Side-chain changes in an antibody Fv against a bacterial DUF721 protein

The starting design is an antibody Fv that sits against a mostly helical face of its target, a bacterial DUF721 domain-containing protein.

Target sequence: MRKKNTELLSDVIRQVLREHHLDRPLNEKRLIESWPLVLGTNIMQYTSELVVKNRILYVTLTSSVLRHDLFMSREEIKKSLNDRVGVEVIVDIVFK

Starting design: VH: QVQLVQSGAEVKKPGSSVKVSCKASGGTLSNVRISWVRQAPGQGLEYLGYILPAIDWARYNQKFKGRVTITADKSTSTAYMELSSLRSEDTAVYYCARTDYDPETGKTRAYWGQGTMVTVSS VL: DVVMTQSPLSLPVTLGQPASISCRSSQSLPKEFGYILLYWFQQRPGQSPRRLIYKVSNRDSGVPDRFSGSGSGTDFTLKISRVEAEDVGVYYCMQKNEFPATFGQGTKLEIK

The two are predicted to dock like this:
């Protein structure tokens, strides 16, 4: 029963984190980690800064084409990033 | 200047697939957008979707989602559009269009391929 | 999808006279990144489309200055100050503010 008790403890820990809003930095990390999963790994050679602040993902891109075209797709990208985390981590994306 | 050369005309049966190529003369695909647009005989222009080859990111018009696939091969400077489950209403000239950004000036340059006639008939 | 409606659909013009083509969007096209992504294309008979105007009012390289674009919100206009024989063809507006990009129905310009 040790494996079952470990799984139940893990569920309790997740519940406590959620109830006290302690899971926000973990979810932000998961969202940032999802960036190359949504856009493909090649995006990382063009991404110079990637940070969540005040529920906004700030993205600095070194390609003007990518900056403009990804801005035009920002609602789809936002949905895909949030969906991969499973919660609404961000409400907007800012490209710079 | 960049020239876009598309593959030749195709005659297809309903239910089959077609893959149209679009090769750029010289240059890289690192700072470009490749779009696909079609024009049925005597009709206007219809947008299929695009790819950003630098990151292999493609978006498709929902009208065609599930039937259209857009890809690019950076090593050959070639973009592809594949349309499956062909119907007679897919008979059209298919164009590739490329937009280049000049990062220094912000100006864009637009180039169009010569078009590829795809005829779908029984 | 944003519907783009062009007027007129057929435009016979006397050589040397001005021409004007209207394009109306089904929703306001806001400035994104400081620009409205509204474009005009020319397609001469038997040829691929050619971009004339980008971002409402910017002429593409090699486009004569007799072509001009203007507008905002839902109402956009392409003007030709003096029509020449080489201007015969079909003109399309296109928006890129909302995916998918969408075209107007086209305006066929003919010489009377």
């Amino acid at each position: 029963m040790r494996k079952k008790n470990t799984e139940l403890l893990s569920d309790v820990i997740r519940q406590v984190l959620r109830e006290h809003h302690l899971d926000r930095p973990l979810n932000e990390k998961r969202l940032i980690e999802s960036w190359p999963l949504v856009l493909g790994t090649n995006i990382m050679q063009y991404t110079s800064e990637l940070v969540v602040k005040n529920r906004i993902l700030y993205v600095t891109l070194t390609s003007s084409v990518l900056r403009h075209d990804l801005f035009m797709s920002r609602e789809e990208i936002k949905k895909s990033l949030n969906d991969r985390v499973g919660v609404e981590v961000i409400v907007d994306i800012v490209f710079k | 200047q960049v020239q876009l050369v598309q593959s030749g005309a195709e005659v297809k049966k309903p239910g089959s697939s077609v893959k149209v190529s679009c090769k750029a003369s010289g240059g890289t695909l690192s700072n470009v957008r490749i779009s696909w647009v079609r024009q049925a005989p005597g009709q206007g222009l219809e947008y299929l979707g695009y790819i950003l080859p630098a990151i292999d990111w493609a978006r498709y018009n929902q009208k065609f989602k599930g039937r259209v696939t857009i890809t690019a091969d950076k090593s050959t400077s070639t973009a592809y559009m594949e349309l499956s489950s062909l119907r007679s209403e897919d008979t059209a000239v298919y164009y590739c269009a490329r937009t280049d950004y000049d990062p220094e000036t912000g100006k864009t340059r637009a180039y169009w391929g010569q078009g590829t006639m795809v005829t779908v008939s029984s | 999808d944003v519907v783009m409606t062009q007027s007129p659909l057929s435009l016979p013009v006397t050589l040397g006279q001005p021409a004007s083509i209207s394009c109306r969007s089904s929703q306001s096209l806001p400035k994104e990144f400081g620009y409205i992504l509204l474009y005009w294309f020319q397609q001469r008979p038997g040829q691929s489309p050619r971009r004339l105007i980008y971002k409402v009012s910017n002429r593409d390289s090699g486009v004569p200055d007799r072509f001009s674009g203007s507008g905002s919100g839902t109402d956009f206009t392409l003007k030709i100050s003096r029509v020449e024989a080489e201007d015969v063809g079909v003109y399309y507006c296109m928006q890129k503010n909302e995916f998918p990009a969408t075209f107007g129905q086209g305006t066929k310009l003919e010489i009377k």

All structures here are models, and every effect on binding is a computed estimate that no experiment has tested. Binder residues carry the label VH or VL and are numbered sequentially along each chain, not by an antibody scheme. Residues without a chain label belong to the target.

CDR-H2 supplies much of the interface. VH Leu52, VH Ala54, VH Ile55 and VH Trp57 cover a largely hydrophobic patch that includes target Leu39, Ile43, Tyr46, Leu66 and Leu70. Around it, VH Arg33 and VH Arg59 form salt bridges with Asp69 and Glu76, while VH Asn31 and VH Tyr50 hydrogen-bond to Ser63 and Ser73. VH Tyr101 rests on Val65, and CDR-L1 lies against His68, Phe71 and Met72. Each variant is made from the best design so far, the baseline, and compared with it.

Changing VH Tyr101 to Phe is predicted to weaken binding. The tyrosine lies against target Val65, whereas the variant cannot be placed on the target with confidence. Only a hydroxyl is removed, and the contacts do not explain why that matters.

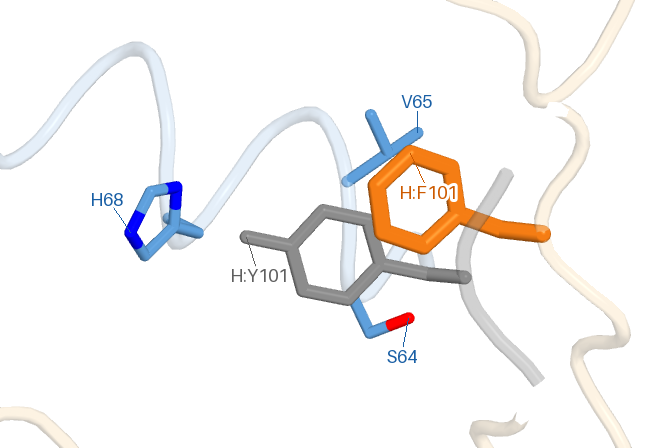
VH Tyr101 to Phe, with the old side chain in gray, the new one in orange, and target Ser64, Val65 and His68 in blue. Dashes in these pictures mark polar contacts in a single prediction; the text counts only contacts that most of the models share.

Against the baseline, VL Glu32 to Leu is predicted to be equivalent. Both side chains touch target Phe71 and Met72, so the charge appears dispensable. Elsewhere, VH gains contacts with Asn42, Asp69 and Met72 while VL Leu37 loses Met72. A tie leaves the baseline in place.

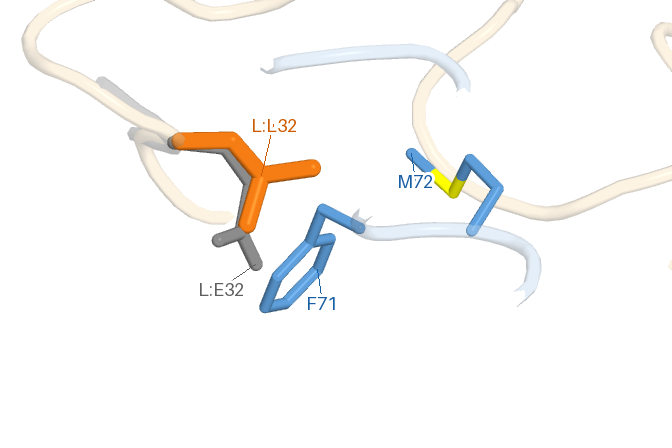
VL Glu32 to Leu beside target Phe71 and Met72, with the old binder laid onto the new pose.

For VH Tyr101 to Met, the prediction is no real difference. Methionine leans on target Ser64 instead of Val65, while VH Asn31 gains a hydrogen bond to the Val65 backbone and VL Leu37 reaches His68. An aromatic ring thus seems optional, although the tyrosine stays.

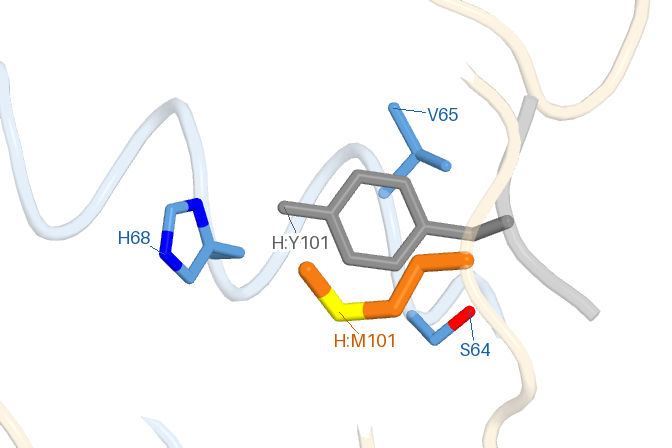
VH Tyr101 to Met near target Ser64, Val65 and His68.

Changing VH Asn31 to Leu, in CDR-H1, is expected to make binding far worse. Asparagine hydrogen-bonds to target Ser63 and touches Val65; with leucine, no reliable pose emerges. Leucine is similar in size but has no polar group, which suggests that the amide is what counts.

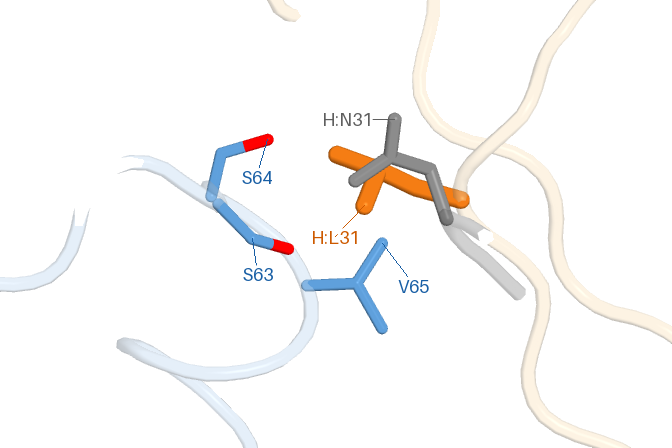
VH Asn31 to Leu, laid onto the earlier pose, with target Ser63, Ser64 and Val65.

Compared with the baseline, VL Lys96 to Val is modeled as equivalent and is not kept. Both residues only graze target Met72 from CDR-L3, so little contact is lost or gained.

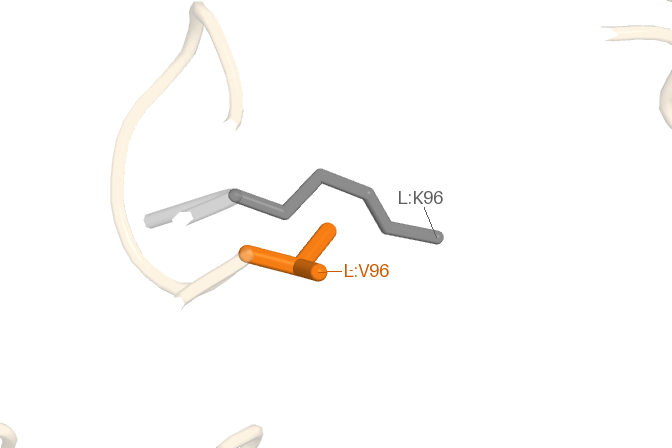
VL Lys96 to Val, with no target residue close enough to be drawn.

For VH Ser30 to Leu, the prediction is worse binding. The serine sits at the rim, just brushing target Tyr46 and Ser63, and the variant's placement is uncertain. Added bulk may be unwelcome there, but no specific contact accounts for the loss.

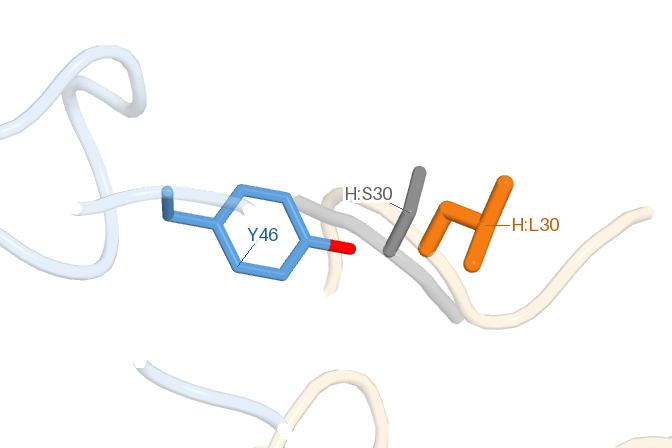
VH Ser30 to Leu near target Tyr46.

Changing VH Pro103 to Asp, in CDR-H3, is predicted to improve binding. Proline scarcely reaches target Ser64, whereas aspartate hydrogen-bonds to both its side chain and its backbone. Ser64 lies at the start of a helix, where exposed backbone amides commonly welcome a carboxylate, a plausible source of the gain. This variant becomes the baseline.

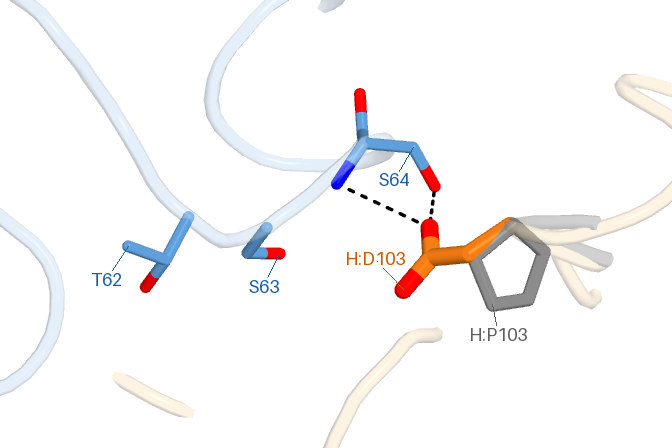
VH Pro103 to Asp beside target Thr62, Ser63 and Ser64.

Against this baseline, VL Glu32 to Asp is predicted to be equivalent. The shorter acid keeps target Phe71 but loses Met72, while VL Phe33 picks up Arg67. The position again looks tolerant, and glutamate stays.

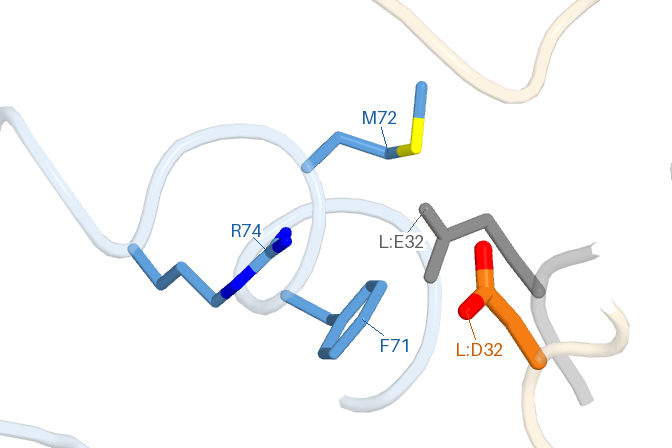
VL Glu32 to Asp near target Phe71, Met72 and Arg74.

For VH Leu52 to Ile, the computed result is worse binding. Both isomers touch target Leu66 and Asp69, but isoleucine trades the baseline's contact with Leu70 for one with Val65. Since hydrophobicity hardly changes, branching nearer the backbone may fit this helix less well.

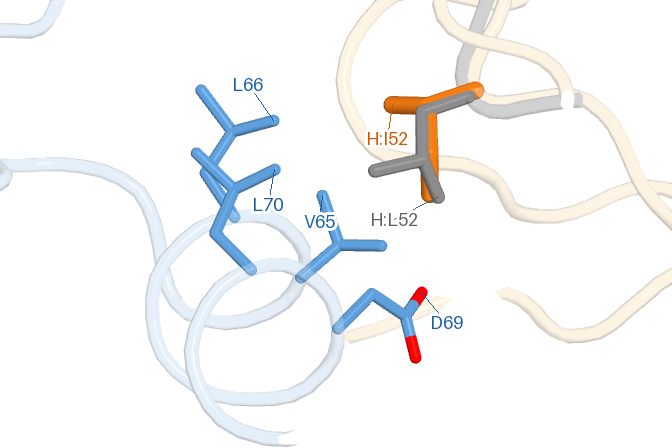
VH Leu52 to Ile against target Val65, Leu66, Asp69 and Leu70.

Changing VL Leu37 to Tyr, in CDR-L1, is expected to strengthen binding. Leucine touches target Met72, whereas tyrosine lies against His68, which VH Tyr101 gives up. VH Tyr50 and VH Arg59 also gain hydrogen bonds to the backbones of Asp69 and Met72. The benefit may come from pairing a ring with histidine, from these wider adjustments, or from both. The change is carried forward.

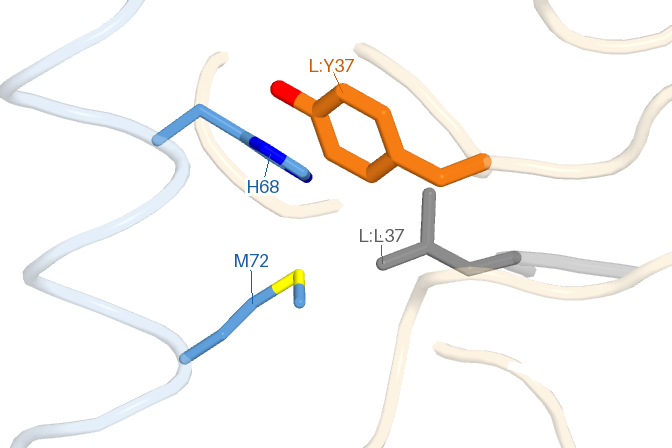
VL Leu37 to Tyr beside target His68 and Met72.

Relative to the baseline, VH Asp103 to Leu is predicted to bind far more weakly. The hydrogen bond to target Ser64 disappears, and leucine finds no lasting contact in its place. This supports the inference that the site rewards a polar partner for Ser64.

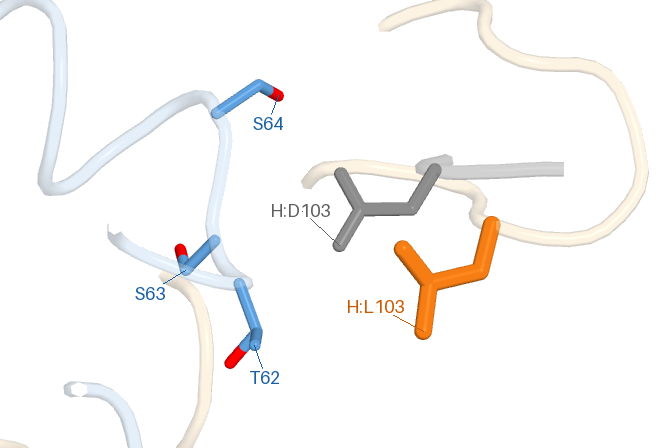
VH Asp103 to Leu near target Thr62, Ser63 and Ser64.

For VH Leu52 to Ser, the prediction is little difference. Packing against target Leu66 and Asp69 gives way to a hydrogen bond with Asp69, and VH Trp57 gains contact with Ser73. These gains may offset the lost packing, which would explain why serine is tolerated where the more conservative isoleucine is not. Leucine remains.

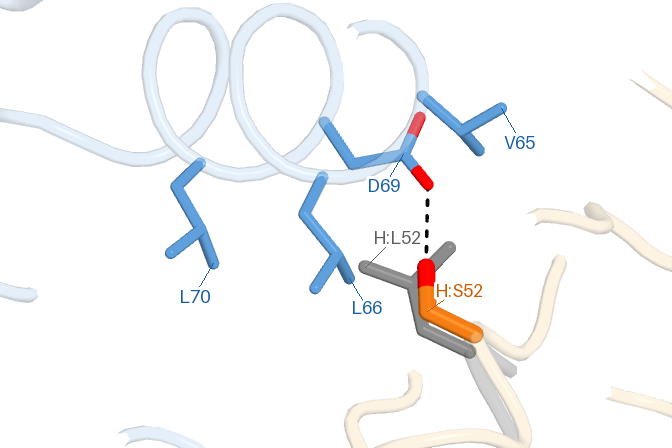
VH Leu52 to Ser with target Val65, Leu66, Asp69 and Leu70.

Changing VH Tyr50 to Asn, in CDR-H2, is predicted to make binding far better. In the baseline, tyrosine presses on target Asp69 and hydrogen-bonds to its backbone; asparagine bonds to its side chain instead. VH Trp57 gains Asp69 and Ser73 while leaving Ile77, VH Arg33 gains Val65, and VH Ile55 loses Leu70. The compact amide plausibly suits the carboxylate and lets neighboring residues settle differently. This variant becomes the baseline.

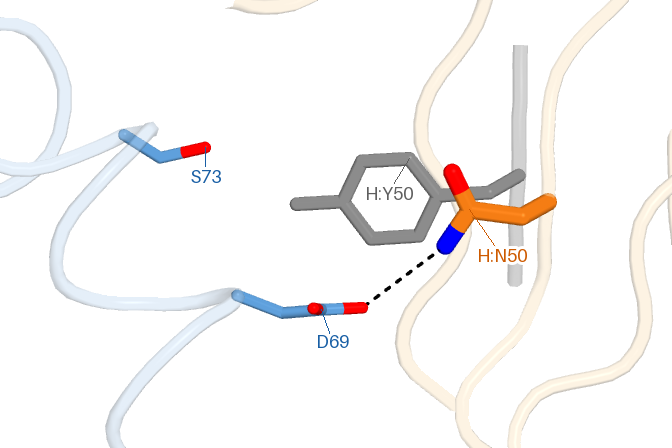
VH Tyr50 to Asn beside target Asp69 and Ser73.

Against that baseline, VH Asn31 to Val is modeled as binding far more weakly. The valine side chain cannot reproduce the hydrogen bond to target Ser63, and the complex has no dependable pose. Because both valine and leucine fare badly, lost polarity is a likelier cause than size.

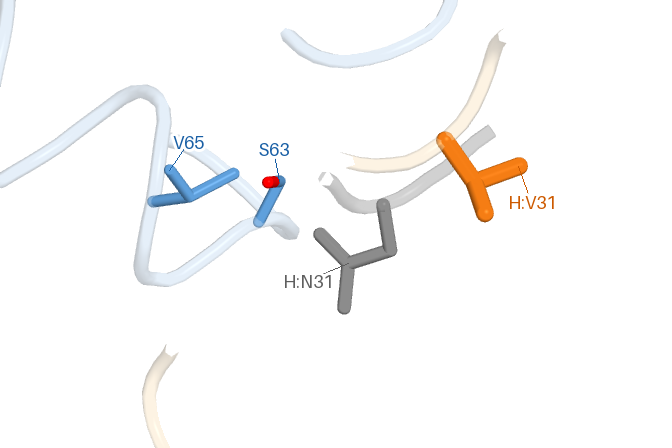
VH Asn31 to Val, laid onto the earlier pose, with target Ser63 and Val65.

For VH Tyr101 to Lys, the prediction is far worse binding. Tyrosine rests on target Val65, but lysine only skims it and Ser64. VH Asp103 loses both hydrogen bonds to Ser64, and new contacts, from the VH Asp102 backbone to Ser64 and from VH Arg33 to Asp69, apparently fail to compensate. A positive charge here may rearrange this acidic loop.

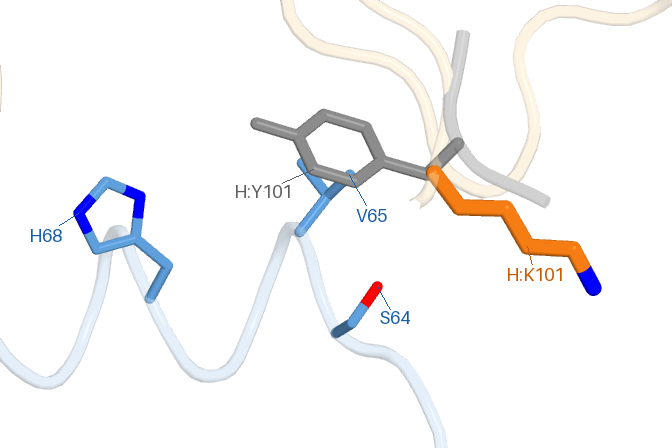
VH Tyr101 to Lys near target Ser64, Val65 and His68.

Changing VL Lys96 to Phe is expected to improve binding. In this baseline, lysine lies against target His68 and Met72 and hydrogen-bonds to His68 through its own backbone. Phenylalanine keeps the same contacts, so the gain may reflect how well an uncharged ring suits histidine and methionine. Valine, which made no difference on an earlier baseline, has less reach and no ring. Phenylalanine is carried forward.

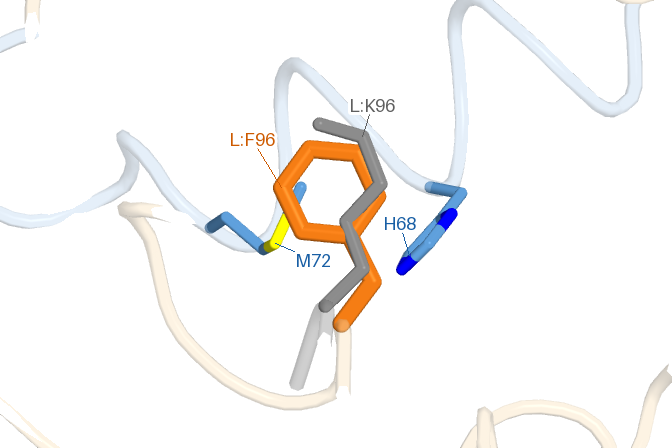
VL Lys96 to Phe beside target His68 and Met72.

Compared with the baseline, VH Arg59 to Lys is predicted to be equivalent. Lysine preserves the salt bridge to target Glu76 and the contacts with Ser73, losing only the hydrogen bond to the Met72 backbone. Either long cation seems adequate, and arginine stays.

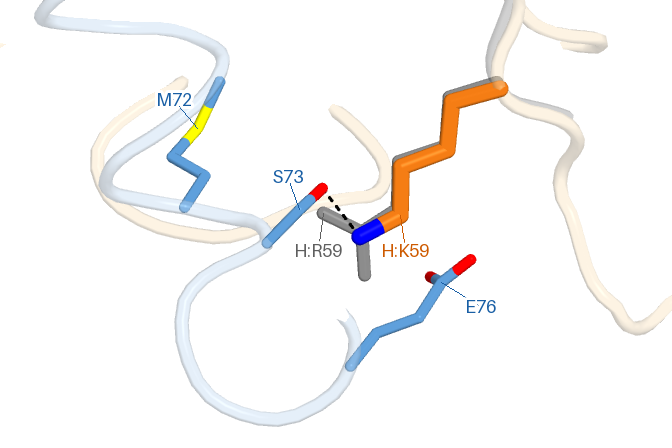
VH Arg59 to Lys with target Met72, Ser73 and Glu76.

For VH Asn31 to Glu, the computed result is worse binding. Glutamate abandons target Ser63 to pack against and hydrogen-bond with Tyr46. CDR-H3 gains some packing, but VH Arg33 loses its bond to His68, VH Asp103 its bond to the Ser64 backbone, and VH Leu52 its contact with Leu66. Polarity alone therefore seems insufficient; length or charge probably matters too.

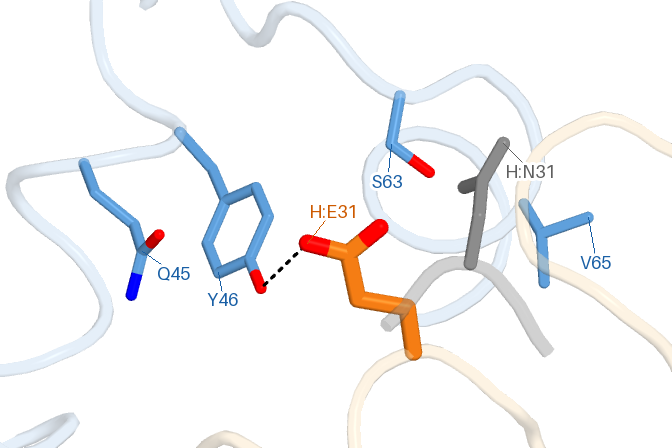
VH Asn31 to Glu near target Gln45, Tyr46, Ser63 and Val65.

The best design overall combines VH Pro103 to Asp, VL Leu37 to Tyr, VH Tyr50 to Asn and VL Lys96 to Phe. It is predicted to bind far better than the start, and its interface is modeled with confidence.

Final design: VH: QVQLVQSGAEVKKPGSSVKVSCKASGGTLSNVRISWVRQAPGQGLEYLGNILPAIDWARYNQKFKGRVTITADKSTSTAYMELSSLRSEDTAVYYCARTDYDDETGKTRAYWGQGTMVTVSS VL: DVVMTQSPLSLPVTLGQPASISCRSSQSLPKEFGYIYLYWFQQRPGQSPRRLIYKVSNRDSGVPDRFSGSGSGTDFTLKISRVEAEDVGVYYCMQFNEFPATFGQGTKLEIK

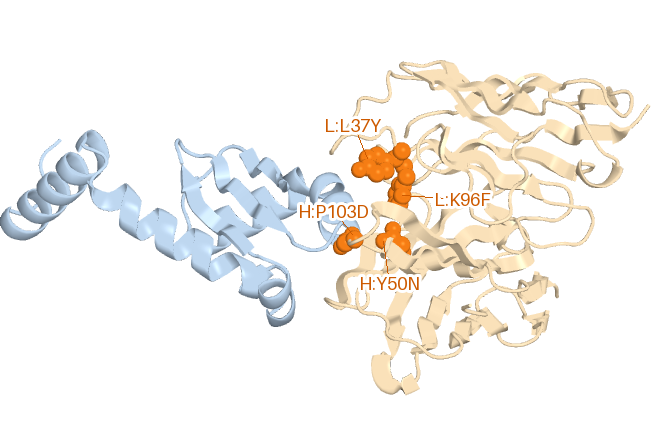
The final complex, with the target in pale blue, the binder in pale orange and the side chains that differ from the start as orange spheres.

The predictions favor short polar side chains where the target's loop enters its helix: asparagine at VH 31 for Ser63 and aspartate at VH 103 for Ser64. They also favor asparagine over tyrosine at VH 50, although its bond to Asp69 is not evident in the final model. On VL, they prefer aromatic rings, with VL Tyr37 against His68 and VL Phe96 against His68 and Met72.

The favored design retains VH Ile55 and VH Trp57 on the hydrophobic patch, VL Phe33 on Phe71, and VH Arg33 opposite Asp69, though no variant tests these. VH 59 accepts arginine or lysine opposite Glu76, VH 52 leucine or serine, VH 101 tyrosine or methionine, and VL 32 either acid or leucine. The models argue against aliphatic residues at VH 31 and VH 103, glutamate at VH 31, leucine at VH 30, isoleucine at VH 52, and lysine or phenylalanine at VH 101.